Biochemist: The target is an FAD-binding FR-type domain-containing protein from Chitinophaga, possibly one domain of it: MSYLKDKAKAFFMARLGKTARVVATTYITDHLLMVRLQLPDAIKWRSCQHLKFETERSQLRDYTLASWNAATQEATLLIDVGHDGPGSNWARQLQSGSSAVYAGPGGGFHQPTAATHLVCIGDASAIGHFISLYLRKAPAQQFHTLVSHHQPLPAQLLEMPVTTILNYTSGMIEWLTQRDLPMNDTTFYVAGQVRLVVQTRKLLKQLGATHIKPAGFWE

The starting design is a 67-residue minibinder: KLKSVDDLEKKFLSYYEKLKKEGKKSAQDIVDDLERLFADNFDIAYIPSSQVNDLIFIVIYLYFVLS

Here is the predicted structure of the unmutated complex.
Amino acid sequence: MSYLKDKAKAFFMARLGKTARVVATTYITDHLLMVRLQLPDAIKWRSCQHLKFETERSQLRDYTLASWNAATQEATLLIDVGHDGPGSNWARQLQSGSSAVYAGPGGGFHQPTAATHLVCIGDASAIGHFISLYLRKAPAQQFHTLVSHHQPLPAQLLEMPVTTILNYTSGMIEWLTQRDLPMNDTTFYVAGQVRLVVQTRKLLKQLGATHIKPAGFWE
Amino acid sequence: KLKSVDDLEKKFLSYYEKLKKEGKKSAQDIVDDLERLFADNFDIAYIPSSQVNDLIFIVIYLYFVLS
């Protein structure tokens, strides 16, 4: 199976691969890297689309487009680099002028609903997913983002307001209980590590949430 | 909705068997079809994208190289 998987990845990238140019990289924290890319082709951007990147040892990793600038053909990614793995190791080596080989776009299965309140909850791997929802929401919708991170994040990322949760479970419960969210008019988007997503959905249901859109990104 | 990688493999292989019989699709169309099939039939909280991707790559390889 390993030999077949390697051949399949190589064929996929030979058939569908394109090369982007890294314009800039910025560490938001020591574990969160912002990457701005210029793509060779325009995309019709929808929230929560991803690109599939060739990383270390020909491993492919999906990263969500946080934003898209059609005039410059620039995509912005937020990449969790706080661990050892092909994606993180590859991303830490990026600098202005680097090439990045990718395929896509794909995904785009989450869009802002018509609910008055949109609440995003997850870890750093999901920040790009949440920003793309924020940038595509209706102006009147209220938007909250709770991100598990080992240190405080900026209060805004690409204009999206961010609440950092240092102790995930207690912090999330405290935040929710201090709010009087109308659960029938609130959509929850929960994304990141599978274990975190499953546990969070369970807790939200126990607290009365009725509209939960999950996405598991990694083990 | 389904939650297991085994069920994902079965669904993707069933798609591949239909694809073999029904005519040409581009590689991008196959990716789009498989991602939609995953999103429509599975609880996407339980299956990380890397596992979905591996199966997509295999289906494409089977269709264009081995069939």

Where do they meet?

Structural biologist: Every structure and outcome here is a computed prediction, not a measurement. The binder's third helix lies against the target's N-terminal helix, around Ala8, Phe11 and Phe12. Its second helix reaches target His50, Lys52 and Phe109, and the loop between the two follows the target's C-terminal stretch, Pro214 to Glu219.

Biochemist: Each binder mutant is made from the baseline, the best design so far, and compared with it. What does A27V+F64Y do?

Structural biologist: It ranks lower. In helix 2, Val27 adds target Phe12 and Arg15 to alanine's contact with Leu16. In helix 3, Tyr64 keeps target Phe11 but loses Arg15. That loss may matter, though either edit could be responsible.

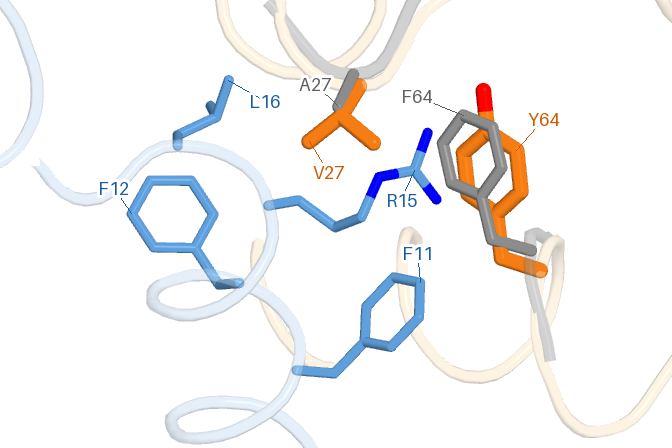
A27V+F64Y near target Phe11, Phe12, Arg15 and Leu16, with old side chains gray, new ones orange and target residues blue. Each close-up shows one of several predicted models, with close polar atoms joined by dashes; the text follows the consensus of the predictions, so the two can differ.

Biochemist: And R36Q+P48H?

Structural biologist: Predicted affinity is about unchanged, so the baseline stays. Gln36 gives up a marginal contact with target Phe109. In the loop, Pro48 rests against target Val194, Trp218 and Glu219, while histidine keeps only Glu219. New contacts, including a hydrogen bond from binder Tyr46 to target Arg201, may compensate.

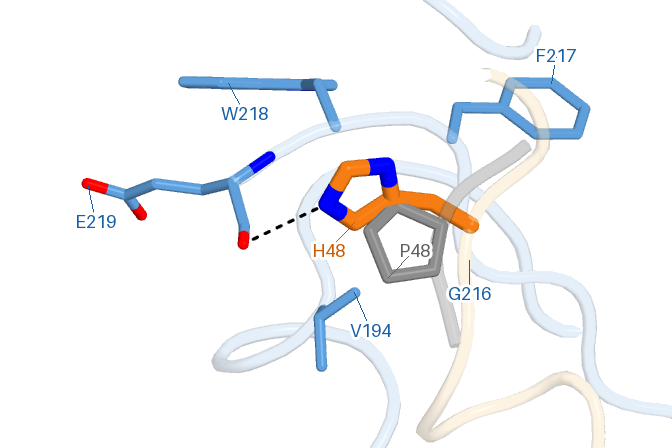
P48H with target Val194, Trp218 and Glu219.

Biochemist: What about Y46M+Y61D?

Structural biologist: Predicted affinity decreases. Tyr61 spreads across target Leu4, Lys7, Ala8 and Phe11, whereas aspartate reaches only Ala8. Met46 merely grazes target Val198, where tyrosine sits snugly. Both rings probably cover nonpolar surface that their replacements leave exposed.

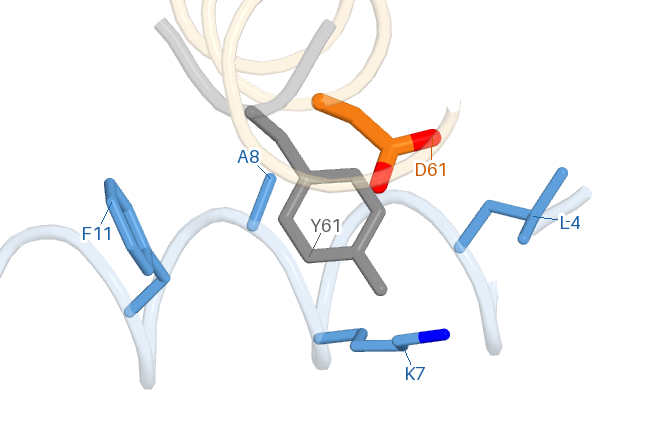
Y61D with target Leu4, Lys7, Ala8 and Phe11.

Biochemist: How does E35R+Q51S fare?

Structural biologist: It is predicted to destabilize the complex greatly. Glu35 forms a salt bridge with target Lys52, hydrogen-bonds to His50 and the Gly107 backbone, and leans on Phe109. Arginine only brushes Gly107, plausibly because a positive charge is unwelcome beside Lys52. Ser51 also loses glutamine's hydrogen bond to target Glu219.

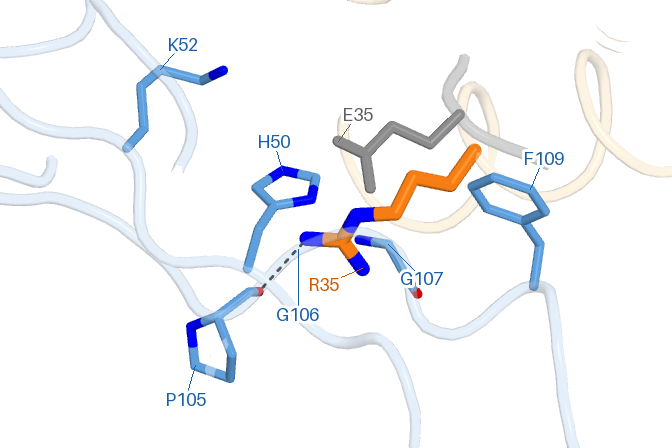
E35R with target His50, Lys52, Gly107 and Phe109.

Biochemist: And A27V+F57N?

Structural biologist: That is expected to reduce affinity. Phe57 in helix 3 nestles among target Ala8, Lys9, Phe12, Lys52 and Leu60, spanning helix and strands. The smaller, polar asparagine keeps only Ala8 and Phe12, probably underfilling the space. Val27 adds target Arg15, but its effect cannot be separated.

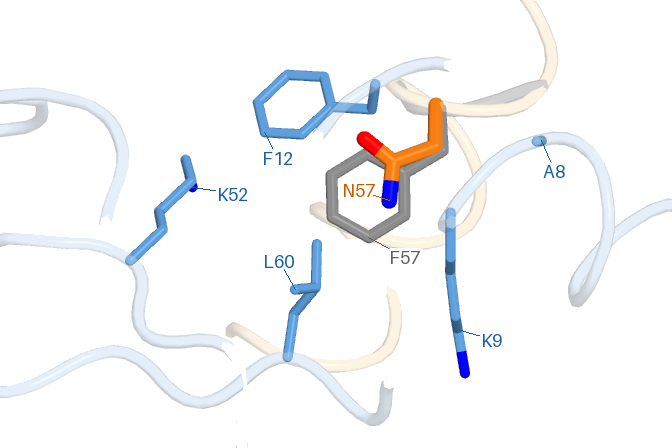
F57N with target Ala8, Lys9, Phe12, Lys52 and Leu60.

Biochemist: What happens with D54S+I58Y?

Structural biologist: Predicted affinity decreases sharply. Ser54 cannot form aspartate's salt bridge with target Lys5. Tyr58, like the isoleucine it replaces, hardly reaches the target, and binder Tyr61 loses target Leu4. Helix 3 seems to surrender a charge pair for nothing in return.

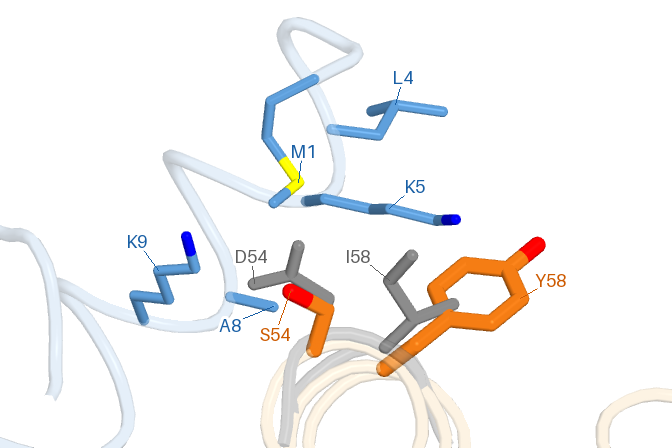
D54S+I58Y with target Met1, Leu4, Lys5, Ala8 and Lys9.

Biochemist: And N53E+Y61D?

Structural biologist: It ranks far lower. The edits replace Asn53, which hydrogen-bonds to target Lys52 and Asp62, and remove the Tyr61 ring from the target helix. This mutant cannot be placed reliably on the target, so its new contacts are unknown.

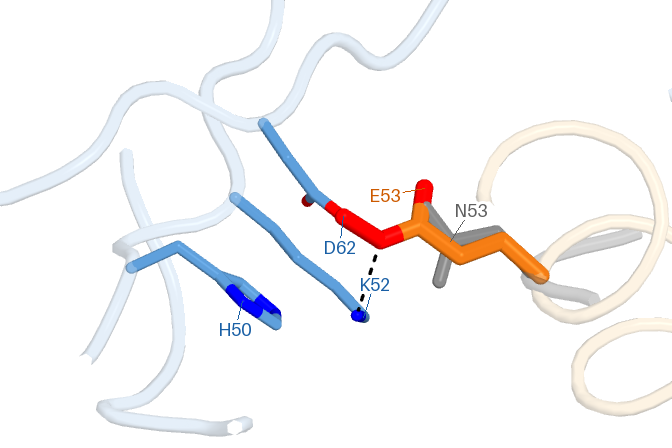
N53E with target His50, Lys52 and Asp62.

Biochemist: What about I44S+S49Q?

Structural biologist: Predicted affinity increases, and both edits enter the baseline. Ser44 keeps the loop's backbone hydrogen bond with target Gly216, and trades isoleucine's packing against Pro214 and Ala215 for a hydrogen bond to the Pro214 backbone. A small polar residue may suit that exposed backbone. Gln49 skims more of the target than serine does, without firm contact, and may also contribute.

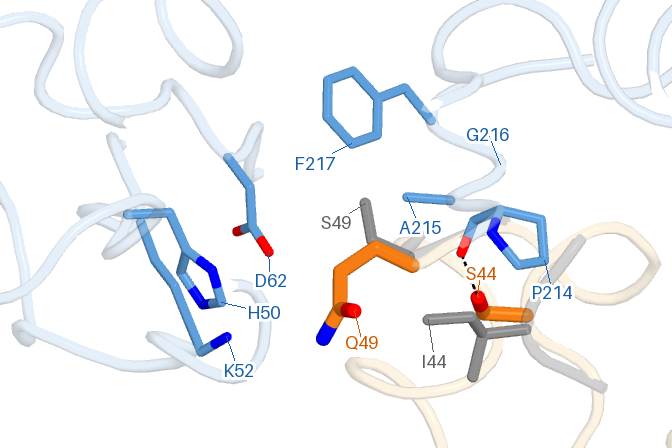
I44S+S49Q with target His50, Lys52, Asp62 and Pro214 through Phe217.

Biochemist: From that baseline, what does F64E+V65Y do?

Structural biologist: It is expected to reduce affinity substantially. Phe64 and Val65 both lie against target Phe11. Glu64 still touches it and forms a salt bridge with target Arg15, but Tyr65 scarcely reaches it. Nonpolar cover here apparently matters more than the added charge pair.

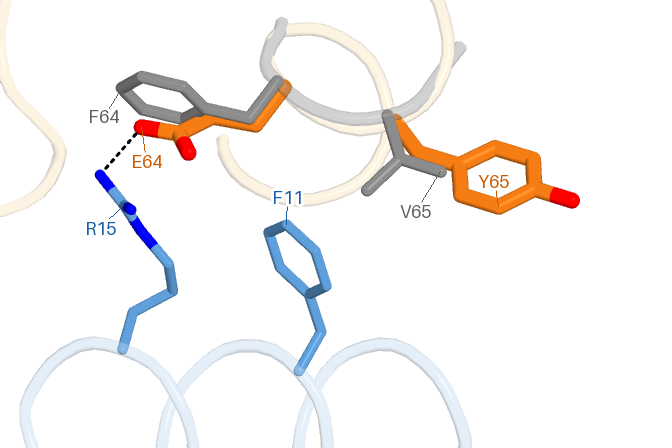
F64E+V65Y with target Phe11 and Arg15.

Biochemist: And D54E+F57W?

Structural biologist: The mutant ranks lower. Glu54 preserves the salt bridge with target Lys5, while Trp57 keeps phenylalanine's partners except target Lys52. The larger ring may fit less well, though the longer acid could also carry a cost.

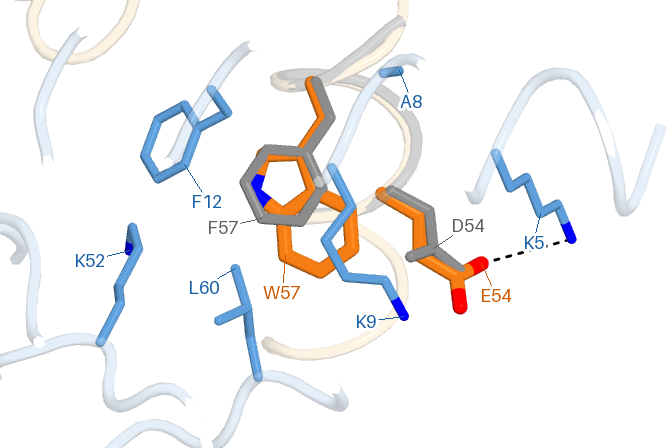
D54E+F57W with target Lys5, Phe12, Lys52 and Leu60.

Biochemist: How about P48F+Y61V?

Structural biologist: A large decrease in affinity is predicted. Phe48 adds target Phe217 to proline's contacts, but binder Gln51 loses its hydrogen bond to target Glu219. Val61 keeps target Ala8 and Phe11 while losing Leu4 and Lys7, suggesting that this position needs reach as well as nonpolar character.

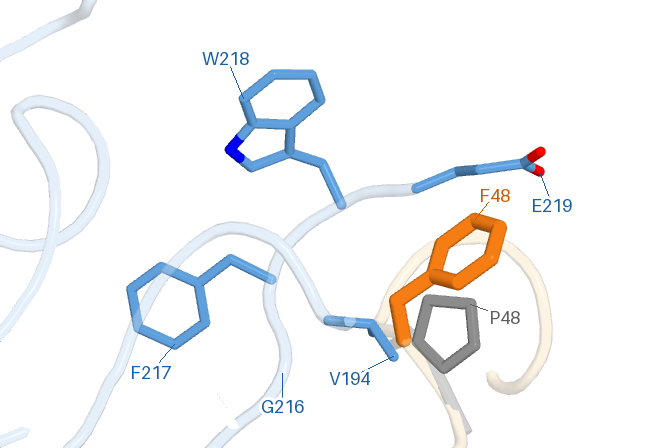
P48F with target Val194, Phe217, Trp218 and Glu219.

Biochemist: What does N53E+Y61D do on the current baseline?

Structural biologist: Again it ranks far lower. Glu53 touches target His50 but lacks asparagine's hydrogen bonds to Lys52 and Asp62. Asp61 has only glancing contact with target Ala8 and Phe11. Losing both polar and aromatic anchors probably loosens helix 3.

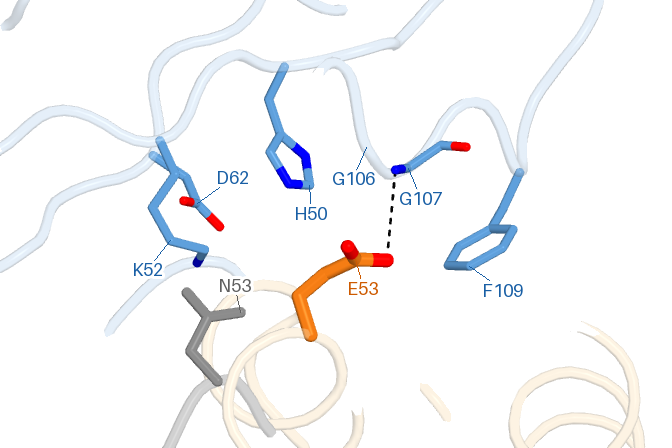
N53E with target His50, Lys52, Asp62 and Phe109.

Biochemist: And E35P+F64V?

Structural biologist: The pair is predicted to destabilize the complex. Pro35 retains target Phe109 but none of glutamate's polar bonds. Binder Ala27, Val31 and Ala39 also lose their packing, perhaps because proline disturbs helix 2. The shorter Val64 no longer holds target Phe11 or Arg15.

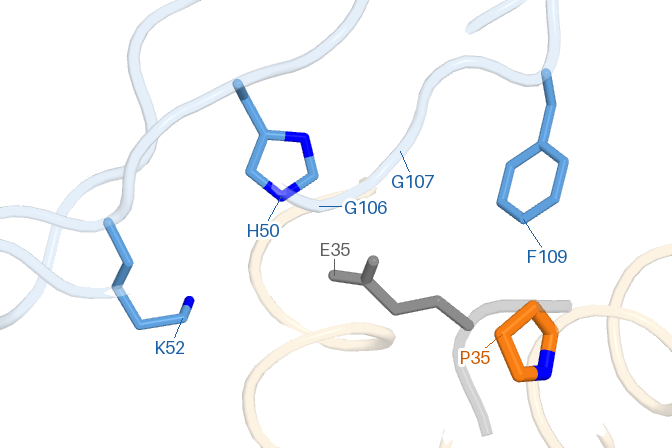
E35P with target His50, Lys52, Gly107 and Phe109.

Biochemist: What comes of P48E+N53E?

Structural biologist: Predicted affinity decreases steeply. Glu48 hydrogen-bonds to the backbone of target Glu219 but loses Val194, and Glu53 exchanges asparagine's hydrogen bonds for a salt bridge with target Lys52. Each new acid also sits near a target acid, Glu219 and Asp62 respectively, so repulsion may outweigh the gains. Binder Glu35 loses its bond to target His50 too.

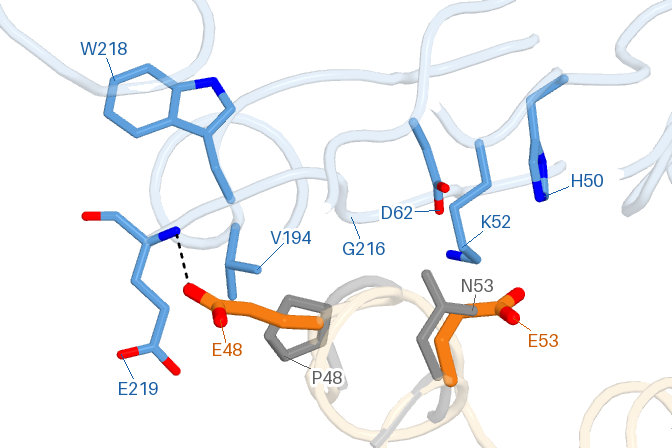
P48E+N53E with target Lys52, Asp62, Trp218 and Glu219.

Biochemist: And R36W+F57W?

Structural biologist: This one ranks much lower. Trp36 rests on target Phe109 as arginine does, and removes a positive charge near target Arg46. Trp57 again loses target Lys52. These modest contact changes do not explain so large a drop.

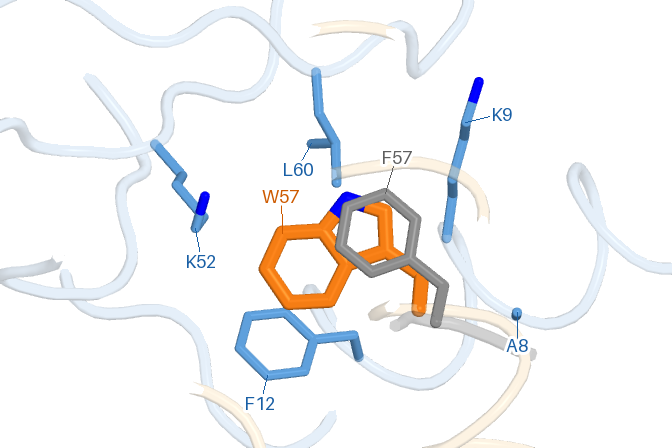
F57W with target Ala8, Lys9, Phe12, Lys52 and Leu60.

Biochemist: What about A27P+I47Y?

Structural biologist: It is expected to reduce affinity. Pro27 still meets target Leu16, and Tyr47, like isoleucine, only skims target Gly216. Elsewhere, binder Gln51 and Phe64 lose target Glu219 and Arg15 respectively, so the cost may come from an indirect shift.

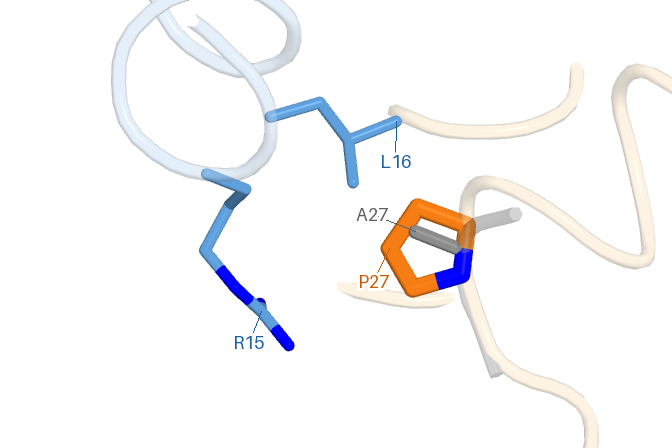
A27P with target Arg15 and Leu16.

Biochemist: And P48S+F57Y?

Structural biologist: It is expected to enhance affinity, and both edits are kept. Ser48 gives up target Val194, stays against Trp218 and hydrogen-bonds to Glu219. Binder Ser50 gains a backbone hydrogen bond with target Phe217, perhaps because the loop settles differently. Tyr57 retains all of phenylalanine's partners, including target Lys52, although binder Asn53 no longer packs against that lysine. Neither edit can be credited alone.

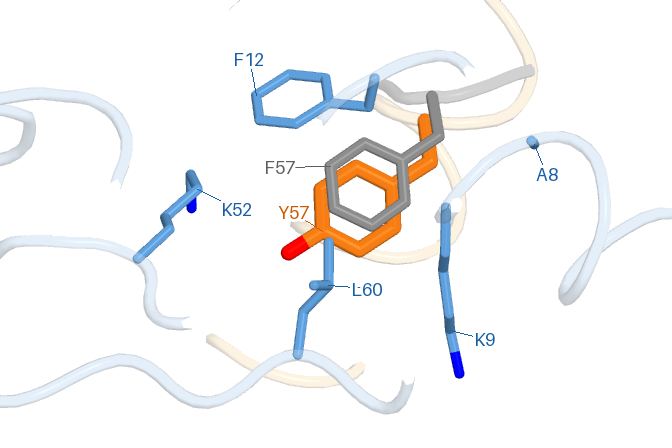
F57Y with target Ala8, Lys9, Phe12, Lys52 and Leu60.

Biochemist: Which design is best overall?

Structural biologist: The one carrying I44S+P48S+S49Q+F57Y, which ranks far higher than the start and has a confidently predicted interface: KLKSVDDLEKKFLSYYEKLKKEGKKSAQDIVDDLERLFADNFDSAYISQSQVNDLIYIVIYLYFVLS

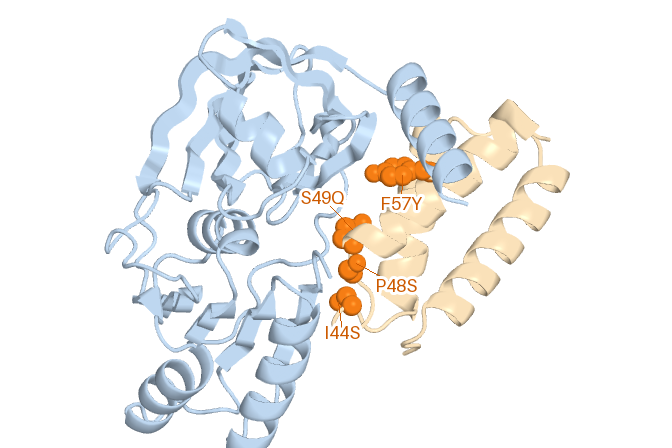
The final complex, with the target pale blue, the binder pale orange and side chains that differ from the start as orange spheres.

Biochemist: So what does this target want from a binder?

Structural biologist: Because the edits come in pairs, each preference is an inference. Along the target's N-terminal helix, the predictions favor aromatic and nonpolar cover: binder Tyr61, Phe64 and Val65, with tyrosine or phenylalanine at 57. They also favor matched polar partners, with binder Glu35 at target His50 and Lys52, neutral Asn53 between target Lys52 and Asp62, and an acid at 54 facing target Lys5. Beside the target's C-terminal stretch, they favor small hydrogen-bonding residues, binder Ser44 and Ser48, accompanied by Gln49 and Gln51.

They weigh against acids at binder positions 48 and 53, arginine or proline at 35, tryptophan or asparagine at 57, and small or charged replacements for the rings at 61 and 64, even where a new salt bridge forms.